Mutating an antibody Fv against a putative restriction endonuclease domain

The target is a putative restriction endonuclease domain-containing protein from Fimbriimonas ginsengisoli, possibly a single domain of the full protein. The site spans a helix, neighbouring strands and the loops beside them.

Target sequence: MAGASRNQLELQSALATEIGAALKGRPCRLLGQDTKVWIDKTNVYFYPDATIACPPNFVDDANGVIDNPTVIFEVLSTGTATFDRSAKFADYRSLSSLRDYVLIDSERRVVEVFSLEDGEWLVRSYESGSMRIPSVNVDVDLDELYRHVVLK

Starting Fv: VH: QVQLPESGPRLVKPSETLSLTCSVSGESISNEAAWWTWIRQHPGKGLEWIGNILPIGVRQYSPSLKTRLTISIDTSKNQFYLRLNSATAADTAVYYCARANELLDDDGWRFKKVDVWGQGTTVTVSS VL: DIVMTQSPLSLPVTPGEPASISCRSSQSFVEYNRRPYVDWYLQKPGQSPQLLIYLASNRFSGVPDRFSGSGSGTYFTLKISRVEAEDVGVYYCMQNTPSGPTFGQGTKVEIK

A model of the two together, with the target as the first chain:
Amino acid sequence: MAGASRNQLELQSALATEIGAALKGRPCRLLGQDTKVWIDKTNVYFYPDATIACPPNFVDDANGVIDNPTVIFEVLSTGTATFDRSAKFADYRSLSSLRDYVLIDSERRVVEVFSLEDGEWLVRSYESGSMRIPSVNVDVDLDELYRHVVLK
Amino acid sequence: QVQLPESGPRLVKPSETLSLTCSVSGESISNEAAWWTWIRQHPGKGLEWIGNILPIGVRQYSPSLKTRLTISIDTSKNQFYLRLNSATAADTAVYYCARANELLDDDGWRFKKVDVWGQGTTVTVSS
Amino acid sequence: DIVMTQSPLSLPVTPGEPASISCRSSQSFVEYNRRPYVDWYLQKPGQSPQLLIYLASNRFSGVPDRFSGSGSGTYFTLKISRVEAEDVGVYYCMQNTPSGPTFGQGTKVEIK
Repeated sequence: MAGASRNQLELQSALATEIGAALKGRPCRLLGQDTKVWIDKTNVYFYPDATIACPPNFVDDANGVIDNPTVIFEVLSTGTATFDRSAKFADYRSLSSLRDYVLIDSERRVVEVFSLEDGEWLVRSYESGSMRIPSVNVDVDLDELYRHVVLK
Repeated sequence: QVQLPESGPRLVKPSETLSLTCSVSGESISNEAAWWTWIRQHPGKGLEWIGNILPIGVRQYSPSLKTRLTISIDTSKNQFYLRLNSATAADTAVYYCARANELLDDDGWRFKKVDVWGQGTTVTVSS
Repeated sequence: DIVMTQSPLSLPVTPGEPASISCRSSQSFVEYNRRPYVDWYLQKPGQSPQLLIYLASNRFSGVPDRFSGSGSGTYFTLKISRVEAEDVGVYYCMQNTPSGPTFGQGTKVEIK
């Protein structure tokens, strides 16, 4: 795994803080960036920046592999967003557990939340206020998420 | 060269569903960078974005229209569609389909250009 | 929603003279993002809109160099250095943030 930029590190830390606080006392758990998600249909492994599973099903405890994410978070670097919206997302959507897919831009204040609603996937973009993650009933304040992000 | 002809009924009765088709020619609708777009222009007023659809079937809707709006795509026919339920006179407009092509700038930032427009089709909602 | 307000709404011009159209956004793009997500379109009579300027200042392919765009923050300007008869039509600014675009009201440019 390539090294993370300053902004990616700050976003990953803020995400863990905000989501972790929101999930306290609930059966859903946030798992960090070393978690592997196995896509059985294509036999591919992804390493999301964070994931929520309710509860996680570890198919390989020793290597930290789950197969049942409810929410996937990806912190975008320059040039990766098209792949994250296309082939990668298509593989994640094959998992019946997935309800939300969240793309967080590290170089501008933009969050895209892809949500499964009534059998269809919708995208909402957030640039201010709070983003909504419907499947786990969590709101994340973008001011807190981006507090230490340095924009060019 | 990419062309985006719109088609569908030009007269819609109040409370009925407005339905339009955009046929994409000169390019595959499966272009991963394309946000396939509907925009309308009201009589004597400006332009209003309606919504987008990605080739993988993900939709983005204008909040003001979301409750009545469905945008869909059929990649085998190279077409995408607009459905707007419960039409009223306020929906009378020229409807354009368009391609919003997502690109990177010199600094690697993503942006969209609405760089191809259809010719437009006038839809009148009237009894 | 970000509201885009154009001025003037009607602009009679004489060929050969300069013209200027302004667009003000209800929110600053600089505070959260440092990119000027403002585009300009021309809709000639009887035609569909066509892109002129993107990201506030970049001319789209094939657009004559008499068109220029500038601005940052909340205030953006399209200038035509010497108006030609073919430049008549309605000019729109558009904010183009990821949450979805919104358009200004349009500026009708016509020959005096």

All structures and outcomes here are predictions from a structural model, and none has been verified by measurement. Numbering runs sequentially along each chain rather than by an antibody scheme. Binder residues carry the label VH or VL, and unlabelled residues belong to the target.

In the starting design, CDR-H2 lies along a target strand, with the backbone of VH R59 hydrogen-bonded to W121 and V123. VH I56 and VH V58 pack on F89, while VH E102 and VH K66 form salt bridges with R85 and E117, respectively. CDR-H3 and CDR-L1 meet the loop carrying R108 and R109, and CDR-L3 rests on S125 and E127. This design is the first running best.

Trial 1. With VL Y32->G, the predicted hold of the binder on the target is essentially unchanged. The CDR-L1 tyrosine packs on R109, whereas glycine makes no steady contact. Elsewhere, VH R110 gains a salt bridge with E112. The ring appears dispensable, but removing it brings no advantage, so the starting design stays.

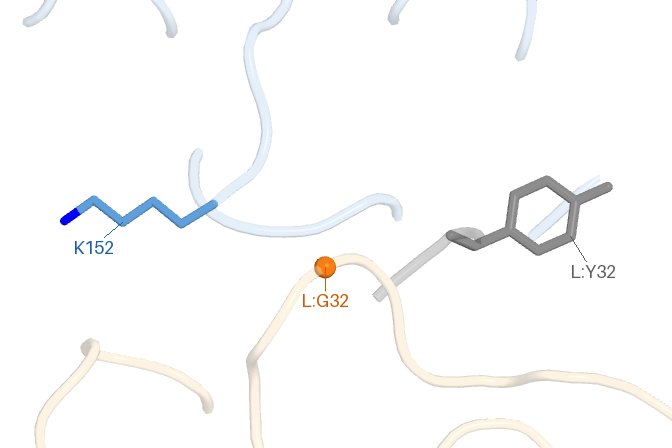
VL Y32->G near K152, with the old binder laid onto the new pose; in close-ups the old side chain is gray, the new one orange and target residues blue. The close-ups each come from a single predicted structure, whose polar contacts are dashed; the description keeps to bonds found in a majority of the models.

Trial 2. Against the target, VH R110->L/VL Y32->D makes for a far worse predicted binder. In CDR-H3, leucine keeps the arginine's backbone hydrogen bond to R108 but loses its packing on A81. Removing the positive charge near R85 might seem helpful, yet it also rules out pairing with E112. The aspartate only grazes R109 and L151. Since VL Y32 tolerates glycine, suspicion falls on the lost arginine, though the added negative charge could also be responsible. Both mutations are dropped.

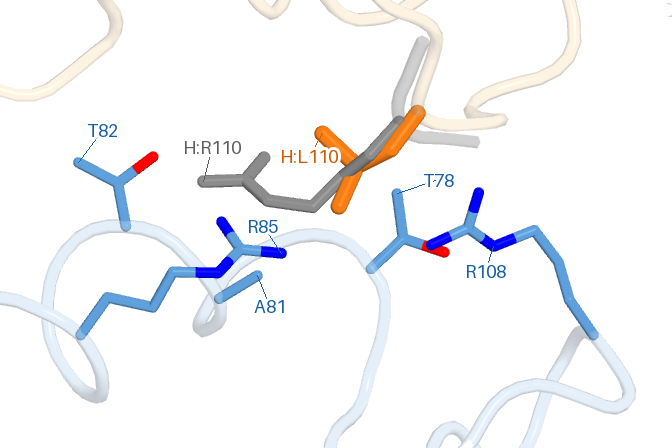
VH R110->L with T78, A81, T82, R85 and R108.

Trial 3. Mutation VH W109->I; predicted standing against the running best: outperforms it. The CDR-H3 tryptophan packs on E107 and R108, and the smaller isoleucine on E107 alone. VH R110 now packs on R108 and forms a salt bridge with E112, and VH V58 reaches L122, while VL N33 lets go of R109 and VL S99 of S125. The benefit may come from this resettling of the interface more than from isoleucine itself. The variant becomes the running best.

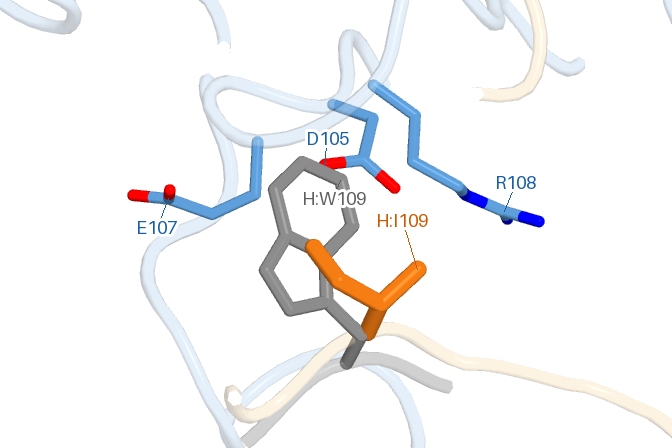
VH W109->I with D105, E107 and R108.

Trial 4. VL Y32->G probably makes little difference to binding on this new background. Packing on R109 dwindles to a glancing touch, with no other contact gained in return. This suggests that the tyrosine contributes little. The running best keeps it.

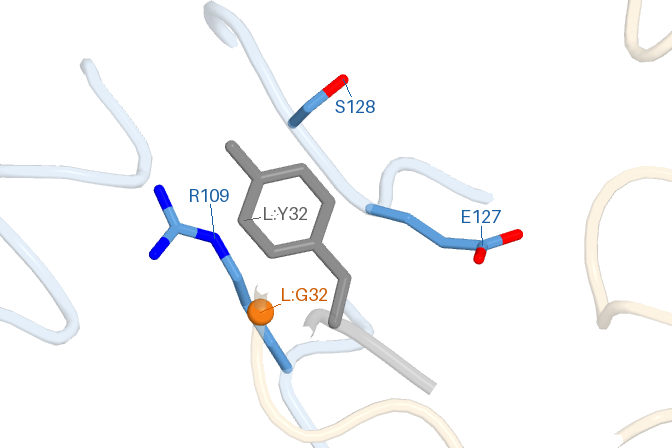
VL Y32->G with R109, E127 and S128.

Trial 5. With VH L104->I, the modelled hold on the target stays about the same. This CDR-H3 leucine only brushes G79, and isoleucine has no lasting contact. VL R34 gains a salt bridge with E107, while VH R110 stops packing on R108. Exchanging similar hydrophobic side chains at the rim of the interface plausibly changes little. The mutation is not kept.

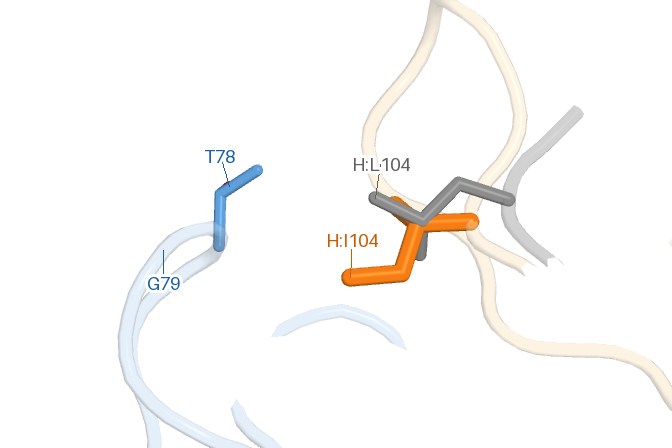
VH L104->I with T78 and G79.

Trial 6. Against the target, VH R59->K makes for a better predicted binder. Lysine preserves the arginine's backbone hydrogen bonds with W121 and V123 and its packing on E120 and L122, and adds a salt bridge with E120. Both residues are positive, so the likely difference is geometric, with the shorter lysine placing its charge better against the glutamate. The gain comes even though VH R110 loses its packing on R108 and its salt bridge with E112. The running best now carries VH K59 and VH I109.

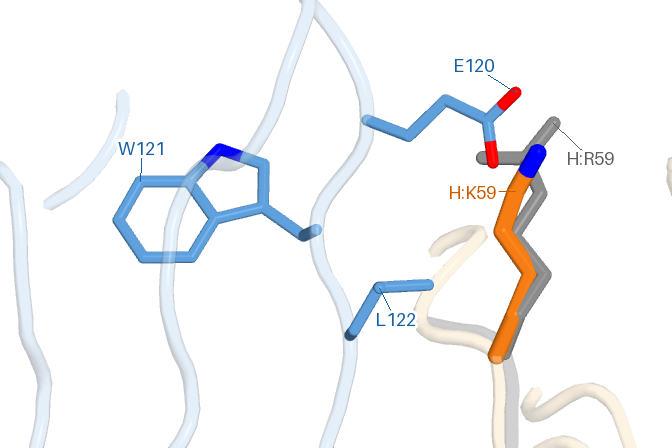
VH R59->K with E120, W121 and L122.

Trial 7. Mutation VH I109->W; predicted standing against the running best: underperforms it. In this background both side chains pack on E107 and R108, so the larger ring finds no new partner. VL N33 loses its contacts with L151 and VL R34 its salt bridge with E127, although VL R34 picks up K152 and VL S99 a backbone hydrogen bond to E127. The cost may lie in that VL rearrangement. Isoleucine stays.

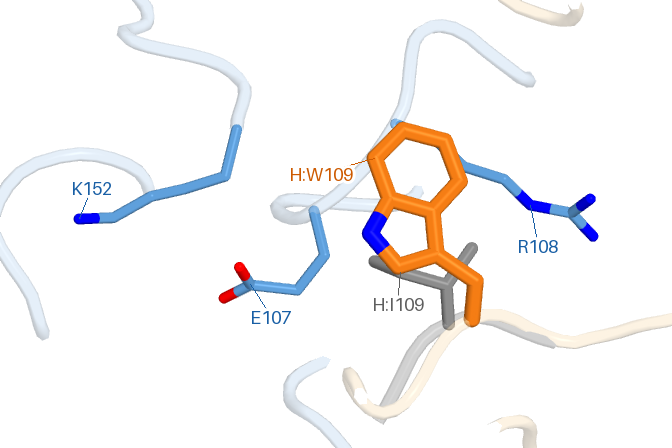
VH I109->W with E107, R108 and K152.

Trial 8. VH L54->Q probably impairs binding severely. The CDR-H2 leucine makes only faint contact with R85 and F114, and glutamine makes none that persists. The wider effects are more telling: VH E32 and VH I56 come off S86, and VH W35 comes off R85. New packing of VH R110 on R85 and VL Y32 on E127 does not compensate. Leucine may support the surrounding loops against the helix in a way that a polar amide cannot. It is retained.

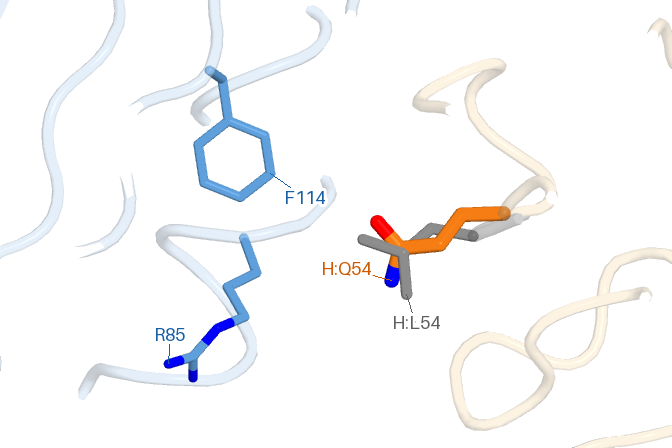
VH L54->Q with R85 and F114.

Trial 9. With VH Y61->R/VH I109->M, the predicted hold on the target loosens sharply. Arginine still packs on L122 but lacks the CDR-H2 tyrosine's hydrogen bond to E120, and the framework residue VH K66 loses its salt bridge with E117. Extra positive charge may be unwelcome near VH K66 and the target's R124. Methionine keeps the isoleucine's contact with E107 but not with R108. The two effects cannot be separated, and neither mutation is kept.

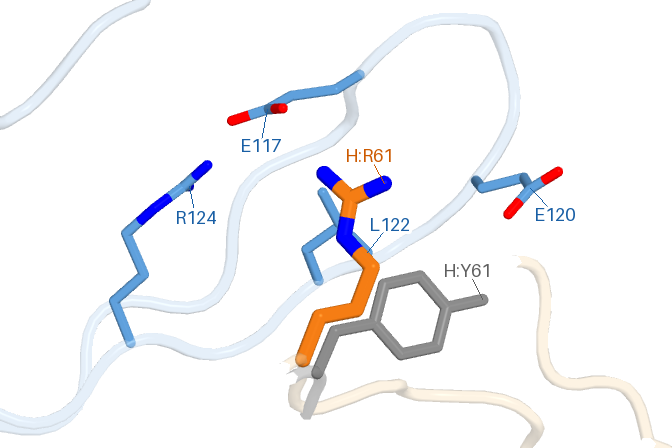
VH Y61->R with E117, E120, L122 and R124.

Trial 10. Against the target, VH K59->V makes for a far worse predicted binder. The model cannot place the variant with confidence, so its contacts are unknown. Valine generally suits strands, but it is short and uncharged and cannot reproduce the lysine's salt bridge with E120. The backbone pairing here may depend on support from a long, positive side chain. Lysine stays.

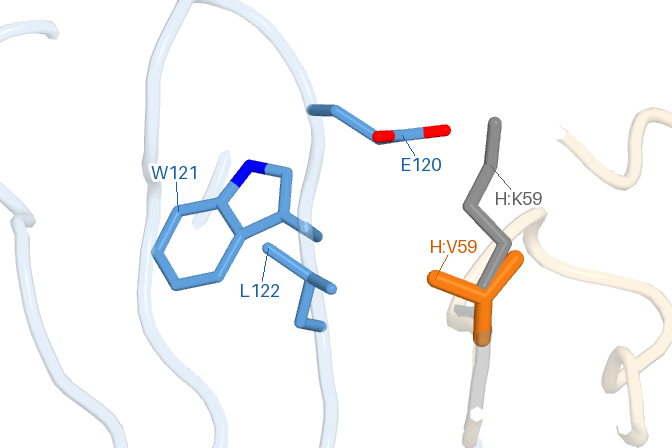
VH K59->V with E120, W121 and L122.

Trial 11. Mutation VH Y61->W; predicted standing against the running best: falls far below it. Tryptophan keeps the packing on L122 but loses the hydrogen bond to E120, and VL S99 loses its hydrogen bond to the S125 backbone. An aromatic ring alone seems insufficient. As with arginine in trial 9, the missing feature is probably the well-placed tyrosine hydroxyl. The mutation is discarded.

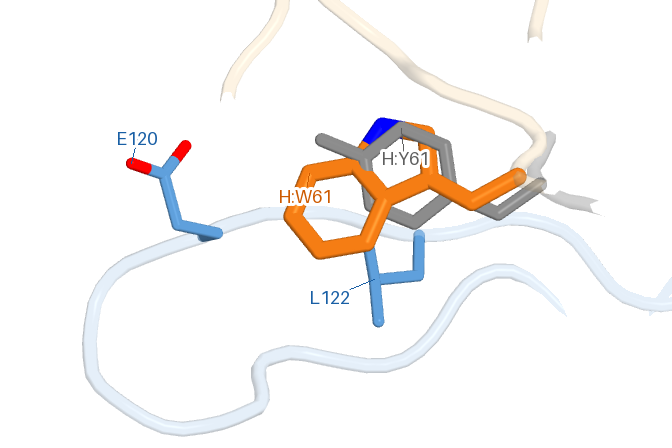
VH Y61->W with E120 and L122.

Trial 12. VH L54->E/VH I56->Q probably impairs binding by a wide margin. Glutamate finds no steady partner, although the leucine it replaces lies near the positive R85. Glutamine keeps the backbone hydrogen bond to R93 but gives up the isoleucine's packing on S86 and F89. VH V58 also leaves F89, and VH E32 and VH W35 lose helix contacts as in trial 8. Polar side chains appear poorly suited to this hydrophobic patch, though the share due to VH I56->Q is unknown. Neither is carried forward.

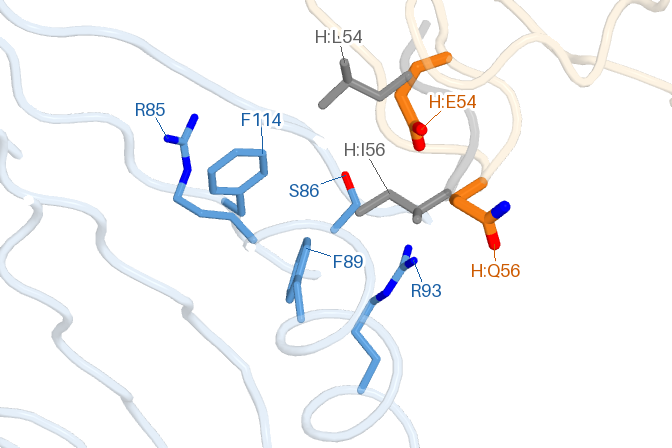
VH L54->E/VH I56->Q with R85, S86, F89, R93 and F114.

Trial 13. With VH I109->W/VL S99->N, the predicted hold on the target tightens. In CDR-L3, asparagine keeps the serine's hydrogen bond to the S125 backbone and, being larger, also packs on R124 and S125. Tryptophan lies on R108, R109 and V110, whereas isoleucine packs on E107 and R108. New hydrogen bonds join VH Q60 to the V123 backbone and the VH D107 backbone to R108, while the contacts of VH E32 with S86, VH W35 with R85 and VH K59 with L122 are lost. Tryptophan alone is unfavorable on the same background in trial 7, so asparagine appears to make the difference, either directly or by letting the ring settle differently. Both mutations enter the running best.

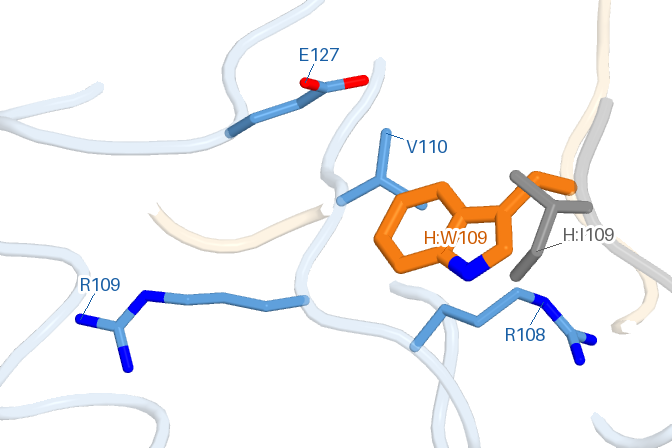
VH I109->W with R108, R109, V110 and E127, the old binder laid onto the new pose.

Trial 14. Against the target, VH K59->E/VL Y37->F makes for a far worse predicted binder. No reliable pose emerges. Glutamate would put a negative charge beside E120, where lysine forms a salt bridge, and phenylalanine lacks the hydroxyl for the CDR-L1 tyrosine's hydrogen bond to E127. The charge reversal is a plausible cause given trial 10, but neither mutation is tested alone. Both are dropped.

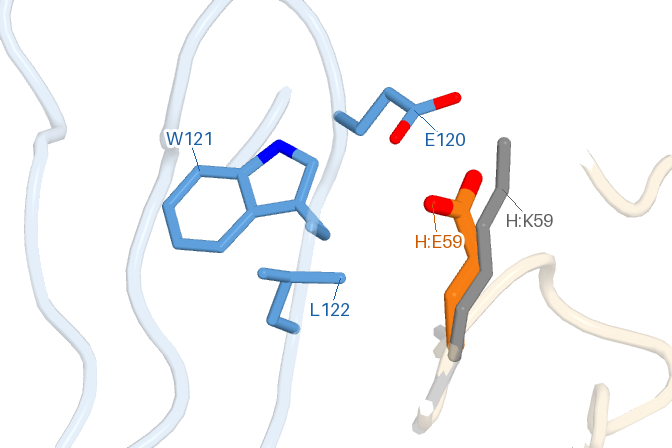
VH K59->E with E120, W121 and L122, the variant laid onto the earlier design's pose.

Trial 15. Mutation VL Y32->G; predicted standing against the running best: roughly matches it. Packing on R109 disappears, and glycine forms no stable contact in its place. The same result on three backgrounds suggests that this contact is peripheral. The running best is unchanged.

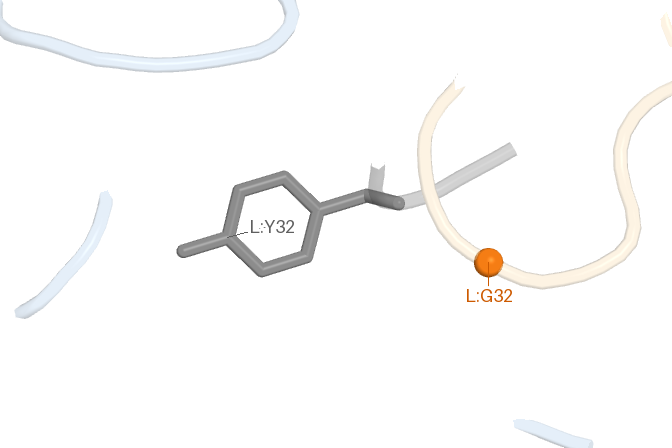
VL Y32->G, the old binder laid onto the new pose, with no target residue close enough to be drawn.

Trial 16. VH Y61->W/VH D107->G probably impairs binding. Tryptophan packs on E120 and L122 as tyrosine does, but again lacks the hydrogen bond to E120, and VH Q60 loses its bond to the V123 backbone. In CDR-H3, glycine keeps the aspartate's backbone hydrogen bond to R108, and VL E31 gains one to S128. Trial 11 points to tryptophan as the likely liability, while the effect of glycine remains unresolved. Neither is kept.

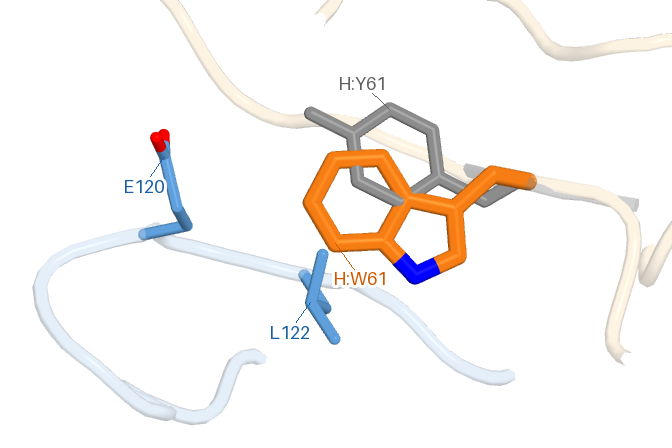
VH Y61->W with E120 and L122.

Trial 17. With VH K59->M/VH G108->D, the modelled hold on the target loosens greatly. The pose shifts: methionine leaves the strand carrying E120, W121 and V123, pairing its backbone with Y45 and packing on Y45 and Y47. Aspartate loses the CDR-H3 glycine's backbone hydrogen bond to R108, and VH W109 comes off R109. Methionine offers length without charge, and aspartate may restrict a loop shape that glycine allows, so either could be responsible. Both are discarded.

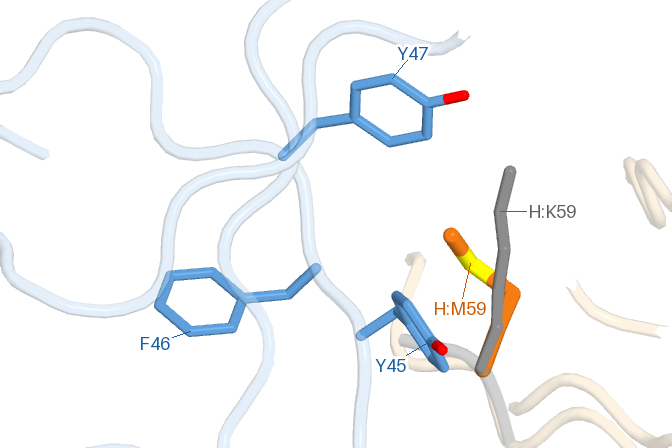
VH K59->M with Y45, F46 and Y47, the old binder laid onto the new pose.

The best design overall is that of trial 13, which has a confidently modelled interface and is predicted to bind far better than the start. It differs from the start only by VH R59->K/VL S99->N, since VH W109 has been restored.

Final Fv: VH: QVQLPESGPRLVKPSETLSLTCSVSGESISNEAAWWTWIRQHPGKGLEWIGNILPIGVKQYSPSLKTRLTISIDTSKNQFYLRLNSATAADTAVYYCARANELLDDDGWRFKKVDVWGQGTTVTVSS VL: DIVMTQSPLSLPVTPGEPASISCRSSQSFVEYNRRPYVDWYLQKPGQSPQLLIYLASNRFSGVPDRFSGSGSGTYFTLKISRVEAEDVGVYYCMQNTPNGPTFGQGTKVEIK

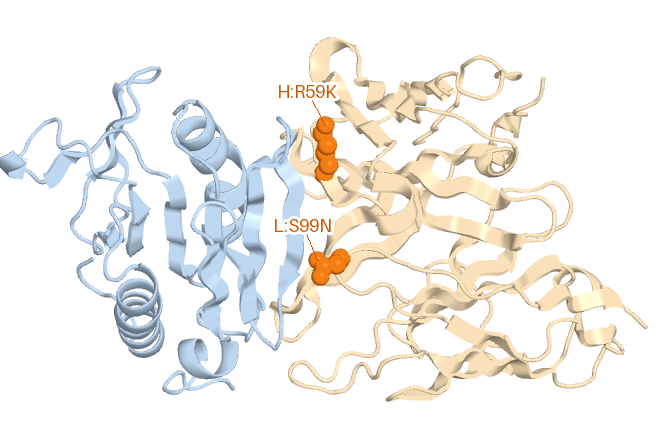
The whole final complex, with the target pale blue, the binder pale orange and the side chains that differ from the start as orange spheres.

The predictions favor a binder anchored by CDR-H2 on the strand from E120 to V123. VH position 59 pairs its backbone with that strand and prefers a positive side chain, with lysine ahead of arginine. VH position 61 prefers tyrosine, which both packs on L122 and hydrogen-bonds to E120. Hydrophobic residues at VH positions 54, 56 and 58 suit the patch around F89 and F114, with the clearest evidence for VH L54. Further along the strand, asparagine at VL position 99 is favored against R124 and S125, at least together with VH W109 on R108, R109 and V110. The choice between tryptophan and isoleucine at VH position 109 depends on the background.

The favored design also keeps VH K66 against E117, VH E102 against R85, VH R110 against E112, VL Y37 against E127 and VH G108 against R108, although none of these is tested in isolation. VL Y32 tolerates glycine, and VH L104 tolerates isoleucine. The predictions argue against neutral or acidic residues at VH position 59, replacing VH Y61 with tryptophan or arginine, and polar substitutes for VH L54, however little that leucine seems to touch the target.